The target is a DUF86 domain-containing protein from Gammaproteobacteria: MLNTYVEAIQQHVNESIEDLDSLYNILQERSWTRVERKGAERLLQTLVESCIGVAKHWLKQQNKVLPTDAYSVFEKLMDLQLISTDEAEEWQRIIGMRNAIVHDYLNLDEKVIRAIIVNKMYLKLQVFTFSISERLRTGQL

The starting nanobody, numbered sequentially rather than by an antibody scheme: QLQLVESGGGLVQAGGSMRLSCAASRNIIIASMGWHRQAPGKQRELVAKILGSRTDYADSVKGRFTISRDNTKNTVYLQMNSLKVEDTAVYYCAAVGLFGTDPYWGQGTQVTVSS

Here is the predicted structure of the unmutated complex.
Amino acid sequence: MLNTYVEAIQQHVNESIEDLDSLYNILQERSWTRVERKGAERLLQTLVESCIGVAKHWLKQQNKVLPTDAYSVFEKLMDLQLISTDEAEEWQRIIGMRNAIVHDYLNLDEKVIRAIIVNKMYLKLQVFTFSISERLRTGQL
Amino acid sequence: QLQLVESGGGLVQAGGSMRLSCAASRNIIIASMGWHRQAPGKQRELVAKILGSRTDYADSVKGRFTISRDNTKNTVYLQMNSLKVEDTAVYYCAAVGLFGTDPYWGQGTQVTVSS
């Protein structure tokens, strides 16, 4: 049921933000351990997957052909003017980071992961998921 | 091409309340929205901003002003209570796109607090 999905994804995202805030606080005091870094990578991976998931659900609600790959999902959001061209390019980079975490860990740049946390950039992913999921709840474009 | 439209300004007596509204012209995802103000002869200063669940306030307005945002719209509000003559300024709405660095600005709305 759509409301059950919205509640679940918002809860997951809120829990992810709490955990990332904890890692932010750690990084203000000391360097992270390898386990903490792997935790950060996993939290960011699932947060990006949440962004992709809500976007797919919204496109389905809008009666759009649902693409199979994440890059095309955000290209369709750009075509519908929900995000700008520059923002679609940023989403390509974010999806590329998620893919590196999952498939190509030898090329993963931990400085990128660290920067996302110390600059609280993960909050923008929370904003995105809540913006889309609230639109799902209300049926609003 | 994003435009921000402020409303709700005007004249109010000291101790009074006023609510400002700002709506974005497009239905894009906006990361942060907020309010700045500029009094005559002063630089524009941050009053309040909201990013996700996070709010920031200038010290001079803490406890008196409340920022809020409609989760279903690109609309931000500023509830101003216990207004002082010192709050007299042009109030500007600001919005920063999801990954943007440069804010979009409204044209401003005058708030005048009379003693």
């Amino acid at each position: 049921m759509l409301n059950t999905y919205v509640e679940a994804i918002q809860q997951h995202v809120n829990e992810s933000i709490e955990d990332l805030d904890s890692l932010y606080n750690i990084l203000q005091e000391r360097s992270w351990t390898r386990v903490e870094r792997k935790g950060a990578e996993r939290l960011l991976q699932t947060l990006v997957e949440s962004c992709i998931g809500v976007a797919k659900h919204w496109l389905k609600q809008q009666n759009k052909v649902l693409p199979t790959d994440a890059y095309s999902v955000f290209e369709k959001l750009m075509d519908l003017q929900l995000i700008s061209t520059d923002e679609a390019e940023e989403w390509q980079r974010i999806i590329g980071m998620r893919n590196a975490i999952v498939h190509d860990y030898l090329n993963l740049d931990e400085k990128v992961i660290r920067a996302i946390i110390v600059n609280k950039m993960y909050l923008k992913l929370q904003v995105f998921t809540f913006s889309i999921s609230e639109r799902l709840r209300t049926g609003q474009l | 091409q994003l435009q921000l439209v402020e409303s709700g300004g005007g004249l109010v007596q000291a101790g009074g309340s006023m609510r400002l509204s700002c709506a974005a012209s497009r239905n894009i995802i906006i990361a942060s929205m907020g309010w700045h103000r500029q009094a005559p002869g002063k630089q524009r200063e941050l009053v309040a901003k909201i990013l996700g669940s996070r709010t920031d306030y200038a010290d001079s307005v803490k406890g008196r002003f409340t920022i809020s945002r409609d989760n279903t719209k690109n609309t931000v509000y500023l509830q101003m209570n216990s207004l002082k003559v010192e709050d007299t300024a042009v109030y500007y709405c600001a919005a920063v796109g999801l990954f943007g660095t440069d804010p979009y600005w409204g044209q401003g709305t005058q708030v005048t607090v009379s003693s």

All structures and binding effects here are computed, and would need confirming by experiment.

Round 1. Binder Ala31 grazes target Val127, and binder Ser53 grazes target Gln126. How does Ala31Gly+Ser53Thr compare with the starting design in predicted affinity?

Result: It does better and becomes the template, the design that subsequent edits build on. Gly31 still grazes Val127, while Thr53 brushes target Ile17, Leu123 and Gln126. Binder Arg54 loses its salt bridge to target Asp21, and binder Ile28 and Leu98 lose some packing, so the contacts do not explain the gain.

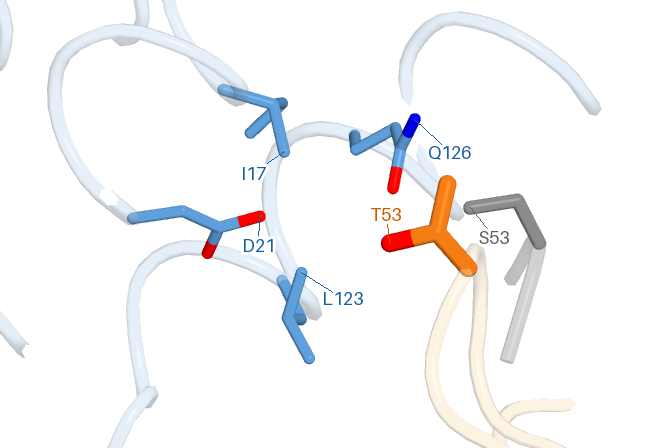
Ser53Thr near target Ile17, Leu123 and Gln126, with the old side chain gray, the new one orange and target residues blue. The close-ups each come from a single predicted structure, whose polar contacts are dashed; only those that persist from model to model count as bonds in the text.

Round 2. Binder Asn27 has a backbone hydrogen bond to target Arg135. Binder Ile29 bonds backbone to backbone with target Leu82 and nestles among Leu82, Phe128, Ser131 and Ile132. Is Asn27Tyr+Ile29Glu predicted to be affinity-enhancing, affinity-reducing or affinity-neutral?

Result: Strongly affinity-reducing. No reliable binding arrangement emerges. Burying glutamate's charge in a largely hydrophobic patch is probably costly, though Tyr27 may contribute.

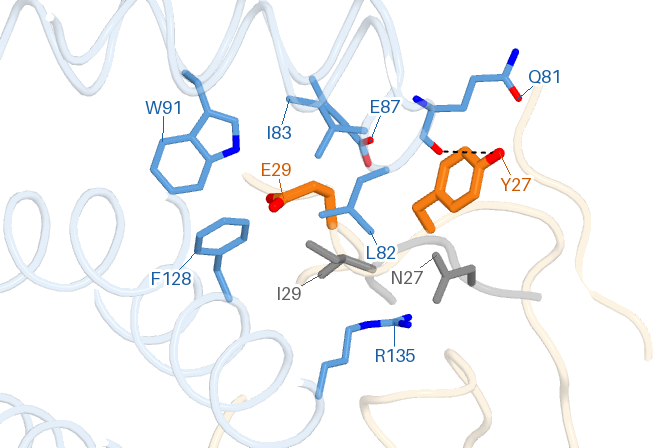
Asn27Tyr+Ile29Glu near target Leu82, Phe128 and Arg135.

Round 3. Binder Ile28 skims target Gln81, Leu82 and Arg135. Binder Leu98 rests against target Lys124, Val127 and Phe128, with backbone hydrogen bonds to Glu87 and Lys124. Is the target expected to be bound less tightly after Ile28Tyr+Leu98Phe?

Result: Yes, far less tightly. The binder cannot be placed with confidence; either aromatic ring may be too bulky.

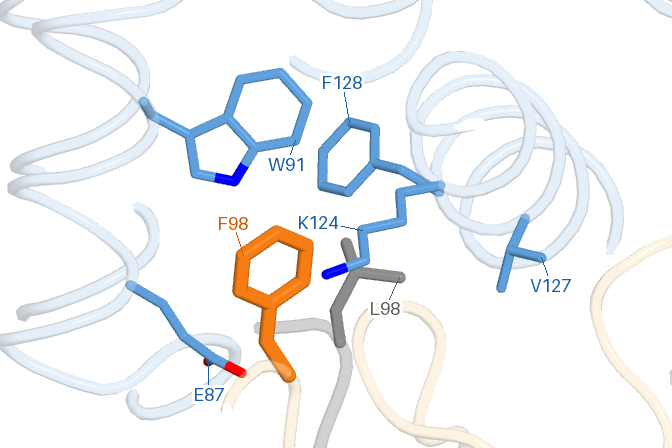
Leu98Phe overlaid on the template's pose, near target Lys124, Val127 and Phe128.

Round 4. Binder Gly31 grazes target Val127, while binder Pro103 makes no lasting contact. How does Gly31Tyr+Pro103Asn compare with the template in modelled affinity?

Result: It falls far short, with no dependable pose. Tyrosine may crowd Val127, or losing proline may loosen the binder's CDR3 loop.

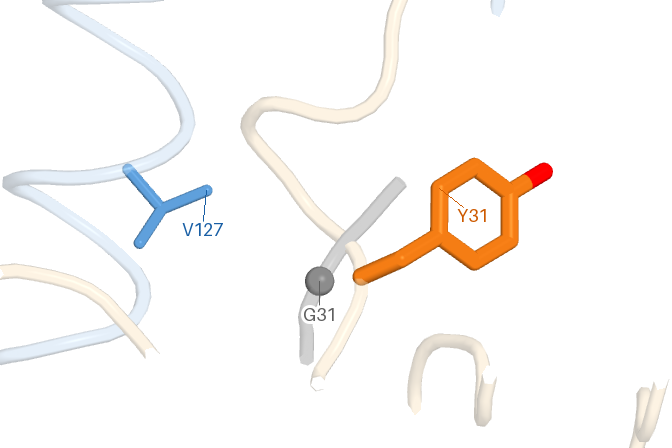
Gly31Tyr overlaid on the template's pose, beside target Val127.

Round 5. Binder Ile29 occupies the patch around target Leu82 and Phe128, and binder Arg54 leans on target Leu123. How would you categorise the predicted effect of Ile29Ser+Arg54Leu?

Result: Strongly affinity-reducing, and the binder's position is uncertain. Serine is probably too small and polar to replace isoleucine, although Leu54 could share the blame.

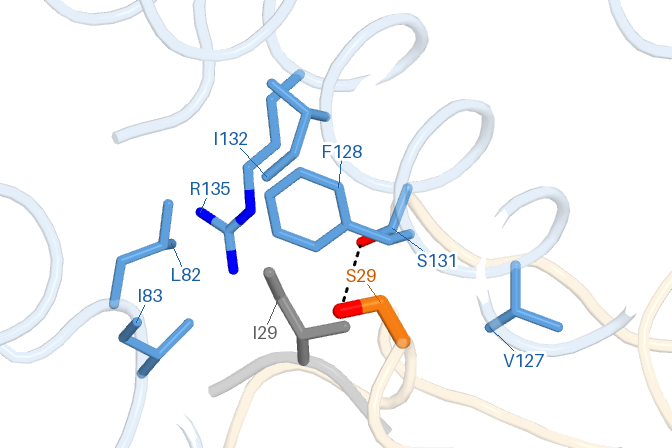
Ile29Ser near target Leu82, Phe128 and Ile132.

Round 6. Binder Ile30 brushes target Val127, and binder Leu98 lies against target Lys124, Val127 and Phe128. Will modelled binding be less tight after Ile30Gln+Leu98Asp?

Result: Yes, much less tight, with no convincing complex. Both edits remove hydrophobic surface, and aspartate may also repel target Glu87.

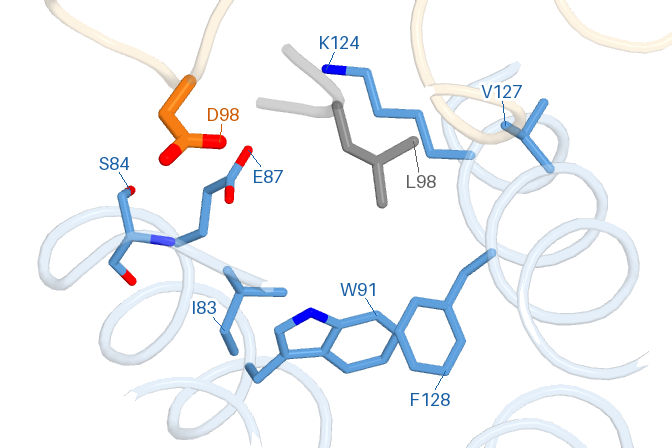
Leu98Asp overlaid on the template's pose, near target Glu87, Lys124 and Phe128.

Round 7. Binder Thr53 lightly touches target Ile17, Leu123 and Gln126, and binder Arg54 rests on Leu123. Where does Thr53Ser+Arg54Ser stand against the template in predicted affinity?

Result: It outperforms the template and replaces it. The restored Ser53 hydrogen-bonds to Gln126 through backbone and side chain, while Ser54 only skims target Lys120 and Leu123. Ser53 lacks these bonds in the starting design, so a smaller neighbour may help it settle into place.

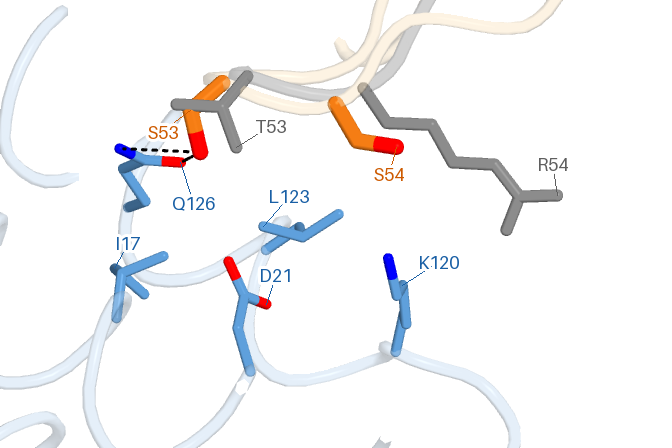
Thr53Ser+Arg54Ser near target Lys120, Leu123 and Gln126.

Round 8. Binder Asn27 hydrogen-bonds to target Arg135 and Leu141, and binder Ile29 fills its hydrophobic patch. Is Asn27Glu+Ile29Ser expected to enhance, reduce or preserve affinity?

Result: It sharply reduces predicted affinity. The binder shifts, with Glu27 just brushing Arg135 and Ser29 hydrogen-bonding to target Glu87. That bond apparently cannot repay the lost packing and Asn27's bonds.

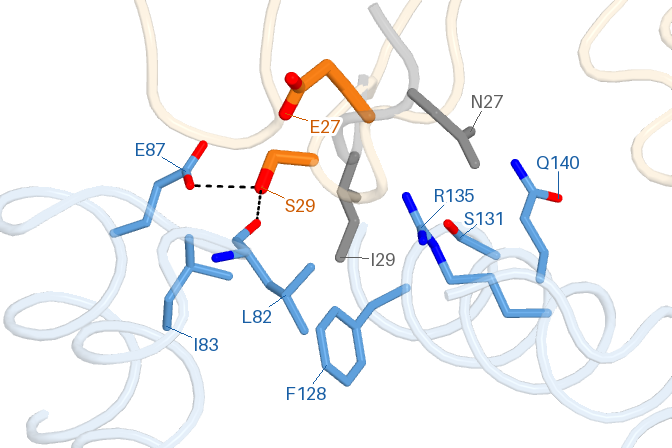
Asn27Glu+Ile29Ser near target Glu87, Phe128 and Arg135.

Round 9. Binder Ile28 grazes target Arg135. Binder Leu98 contacts target Lys124, Val127 and Phe128, with a backbone hydrogen bond to Lys124. Is a looser hold predicted after Ile28Trp+Leu98Trp?

Result: Yes, far looser, with no trustworthy pose. As in round 3, large rings may not fit at one or both positions.

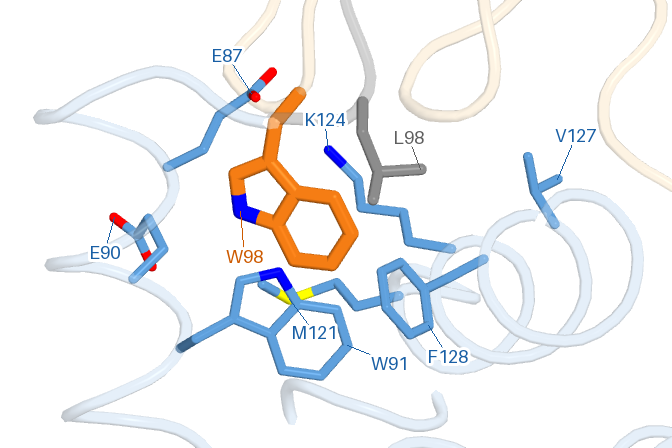
Leu98Trp overlaid on the template's pose, near target Trp91, Lys124 and Phe128.

Round 10. Binder Gly31 skims target Val127, and binder Ser53 hydrogen-bonds to target Gln126. How does Gly31Thr+Ser53Asp compare with the template in computed affinity?

Result: It falls far short, and its placement is unresolved. Branched threonine may need more room than is available, or aspartate may disrupt the bonding to Gln126.

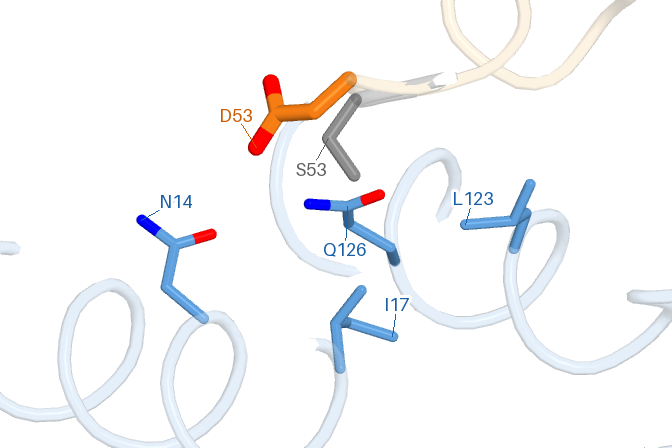
Ser53Asp overlaid on the template's pose, near target Leu123 and Gln126.

Round 11. Binder Ile29 sits among target Leu82, Phe128, Ser131 and Ile132, while binder Ser53 bonds to target Gln126. Which category fits the predicted effect of Ile29Leu+Ser53Pro?

Result: Strongly affinity-reducing, without a reliable pose. Proline has neither a hydroxyl nor a backbone NH, which probably costs the Gln126 bonds. Leucine stays hydrophobic, but its different branching may fit poorly.

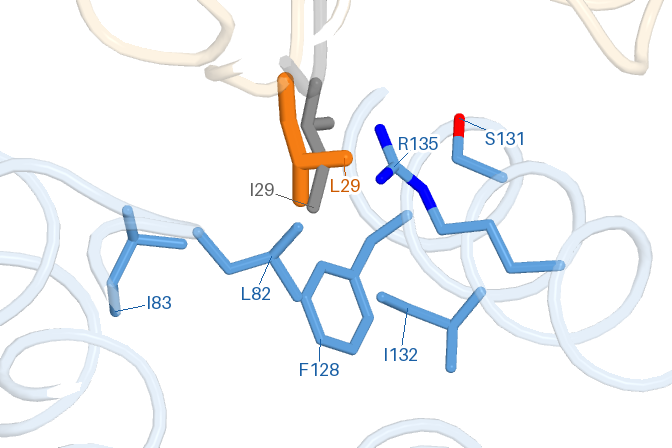
Ile29Leu near target Leu82, Phe128 and Ile132.

Round 12. Binder Ser53 bonds to target Gln126, and binder Phe99 presses against target Glu87, Glu90, Trp91, Ile94 and Lys124. Is weaker binding expected after Ser53Val+Phe99Met?

Result: Yes, much weaker. Val53 keeps only the backbone bond, and Met99 loses Lys124 while retaining the other partners. The missing hydroxyl, the missing ring or both probably account for the drop.

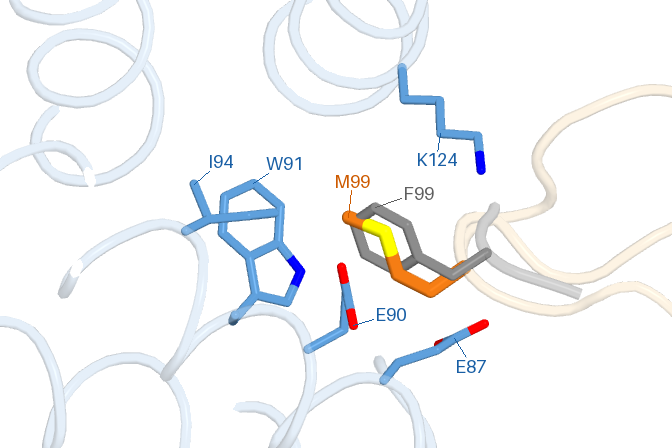
Phe99Met near target Trp91, Ile94 and Lys124.

Round 13. Binder Val96 has no persistent contact, and binder Gly97 grazes target Glu87. How does Val96Thr+Gly97Leu compare with the template in predicted affinity?

Result: It does better and becomes the template. Thr96 still has no steady partner and Leu97 only grazes Glu87, but binder Phe99 gains a backbone hydrogen bond to that glutamate. The benefit may be indirect, perhaps because replacing flexible glycine steadies CDR3.

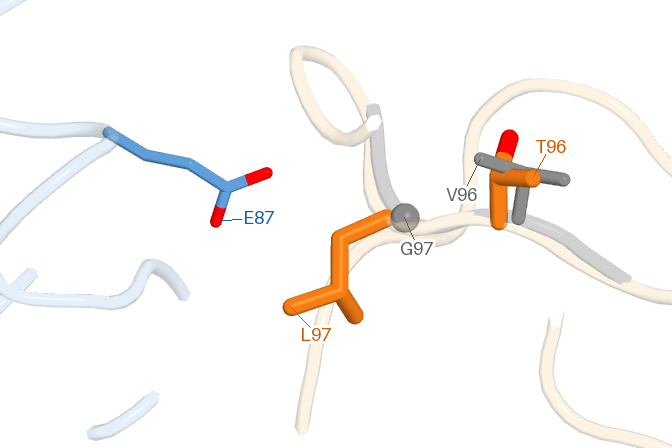
Val96Thr+Gly97Leu with target Glu87.

Round 14. Binder Ile28 now lies against target Leu82 and Ile83, and binder Gly52 brushes target Gln126 and Val127. Is Ile28Leu+Gly52Phe modelled as affinity-enhancing, affinity-reducing or affinity-neutral?

Result: Strongly affinity-reducing. Leu28 keeps the same partners, and Phe52 packs against target Gln126, Val127 and Phe130. Binder Leu97 also gains packing on target Glu87, and binder Leu98 a backbone bond to target Lys124. However, binder Ser53 loses its Gln126 bonds and binder Leu51 leaves target Leu123. The ring may pry the CDR2 loop away, costing more than it adds.

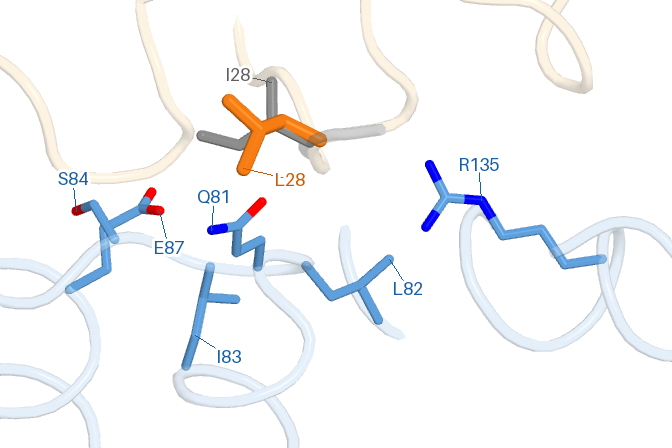
Ile28Leu near target Leu82 and Ile83.

Round 15. Binder Ser54 skims target Leu123. Binder Leu98 rests on target Lys124, Val127 and Phe128, with a backbone bond to Glu87. Will predicted binding be less tight after Ser54Met+Leu98Asn?

Result: No, about equally tight, and the template stays. Met54 packs against Leu123. Asn98 loses Phe128 but keeps the other contacts and hydrogen-bonds to the backbone of Lys124. These gains plausibly offset the loss.

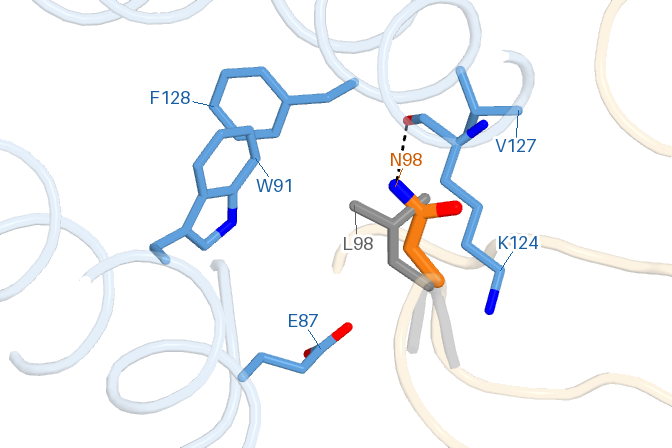
Leu98Asn near target Glu87, Lys124, Val127 and Phe128.

Round 16. Binder Ser53 bonds to target Gln126, and binder Phe99 sits among target Glu87, Glu90, Trp91, Ile94 and Lys124. How does Ser53Asn+Phe99Tyr compare with the template in expected affinity?

Result: It falls far short, with no credible pose. Tyrosine's hydroxyl may lack room, or asparagine may be too long to reproduce serine's bonds.

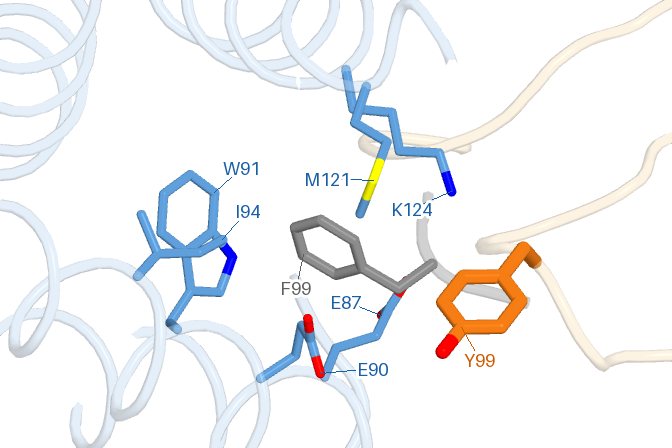
Phe99Tyr overlaid on the template's pose, near target Glu90, Trp91 and Ile94.

The best design comes from round 13. It carries Ala31Gly+Arg54Ser+Val96Thr+Gly97Leu and is predicted to bind far better than the start: QLQLVESGGGLVQAGGSMRLSCAASRNIIIGSMGWHRQAPGKQRELVAKILGSSTDYADSVKGRFTISRDNTKNTVYLQMNSLKVEDTAVYYCAATLLFGTDPYWGQGTQVTVSS

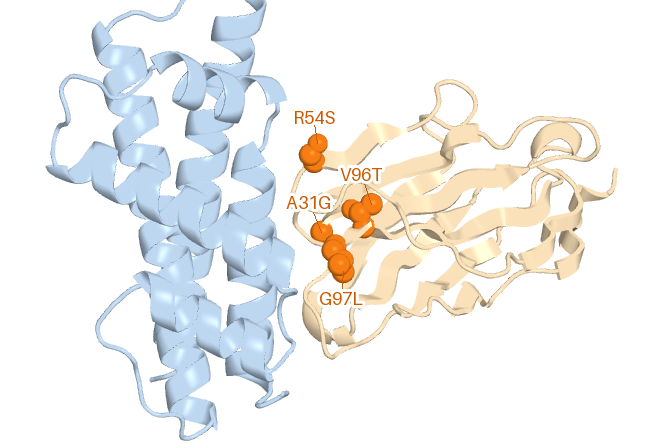
The final complex, with the target pale blue, the binder pale orange and side chains that differ from the start as orange spheres.

The predictions favor closely fitting hydrophobic anchors supported by hydrogen bonds, though paired edits leave individual contributions uncertain. In CDR1, they favor isoleucine at 29 against target Phe128, Ser131 and Ile132, with binder Ile28 on target Leu82 and Ile83. In CDR2, binder Leu51 covers target Leu123 and Val127, and a small hydroxyl side chain at 53 engages target Gln126. In CDR3, they favor phenylalanine at 99 against target Trp91 and Ile94 and a medium-sized, uncharged residue at 98, both with backbone bonds to target Glu87. Binder framework residue Thr72, never edited, contacts target Glu134 and Thr138.

The predicted gains come from adjusting the anchors' neighbours. On the binder, the results argue against polar residues at 29, larger side chains at 31 or 52, aromatic rings at 28 or 98, negative charge at 53 or 98, and even conservative replacements for Ile29 or Phe99.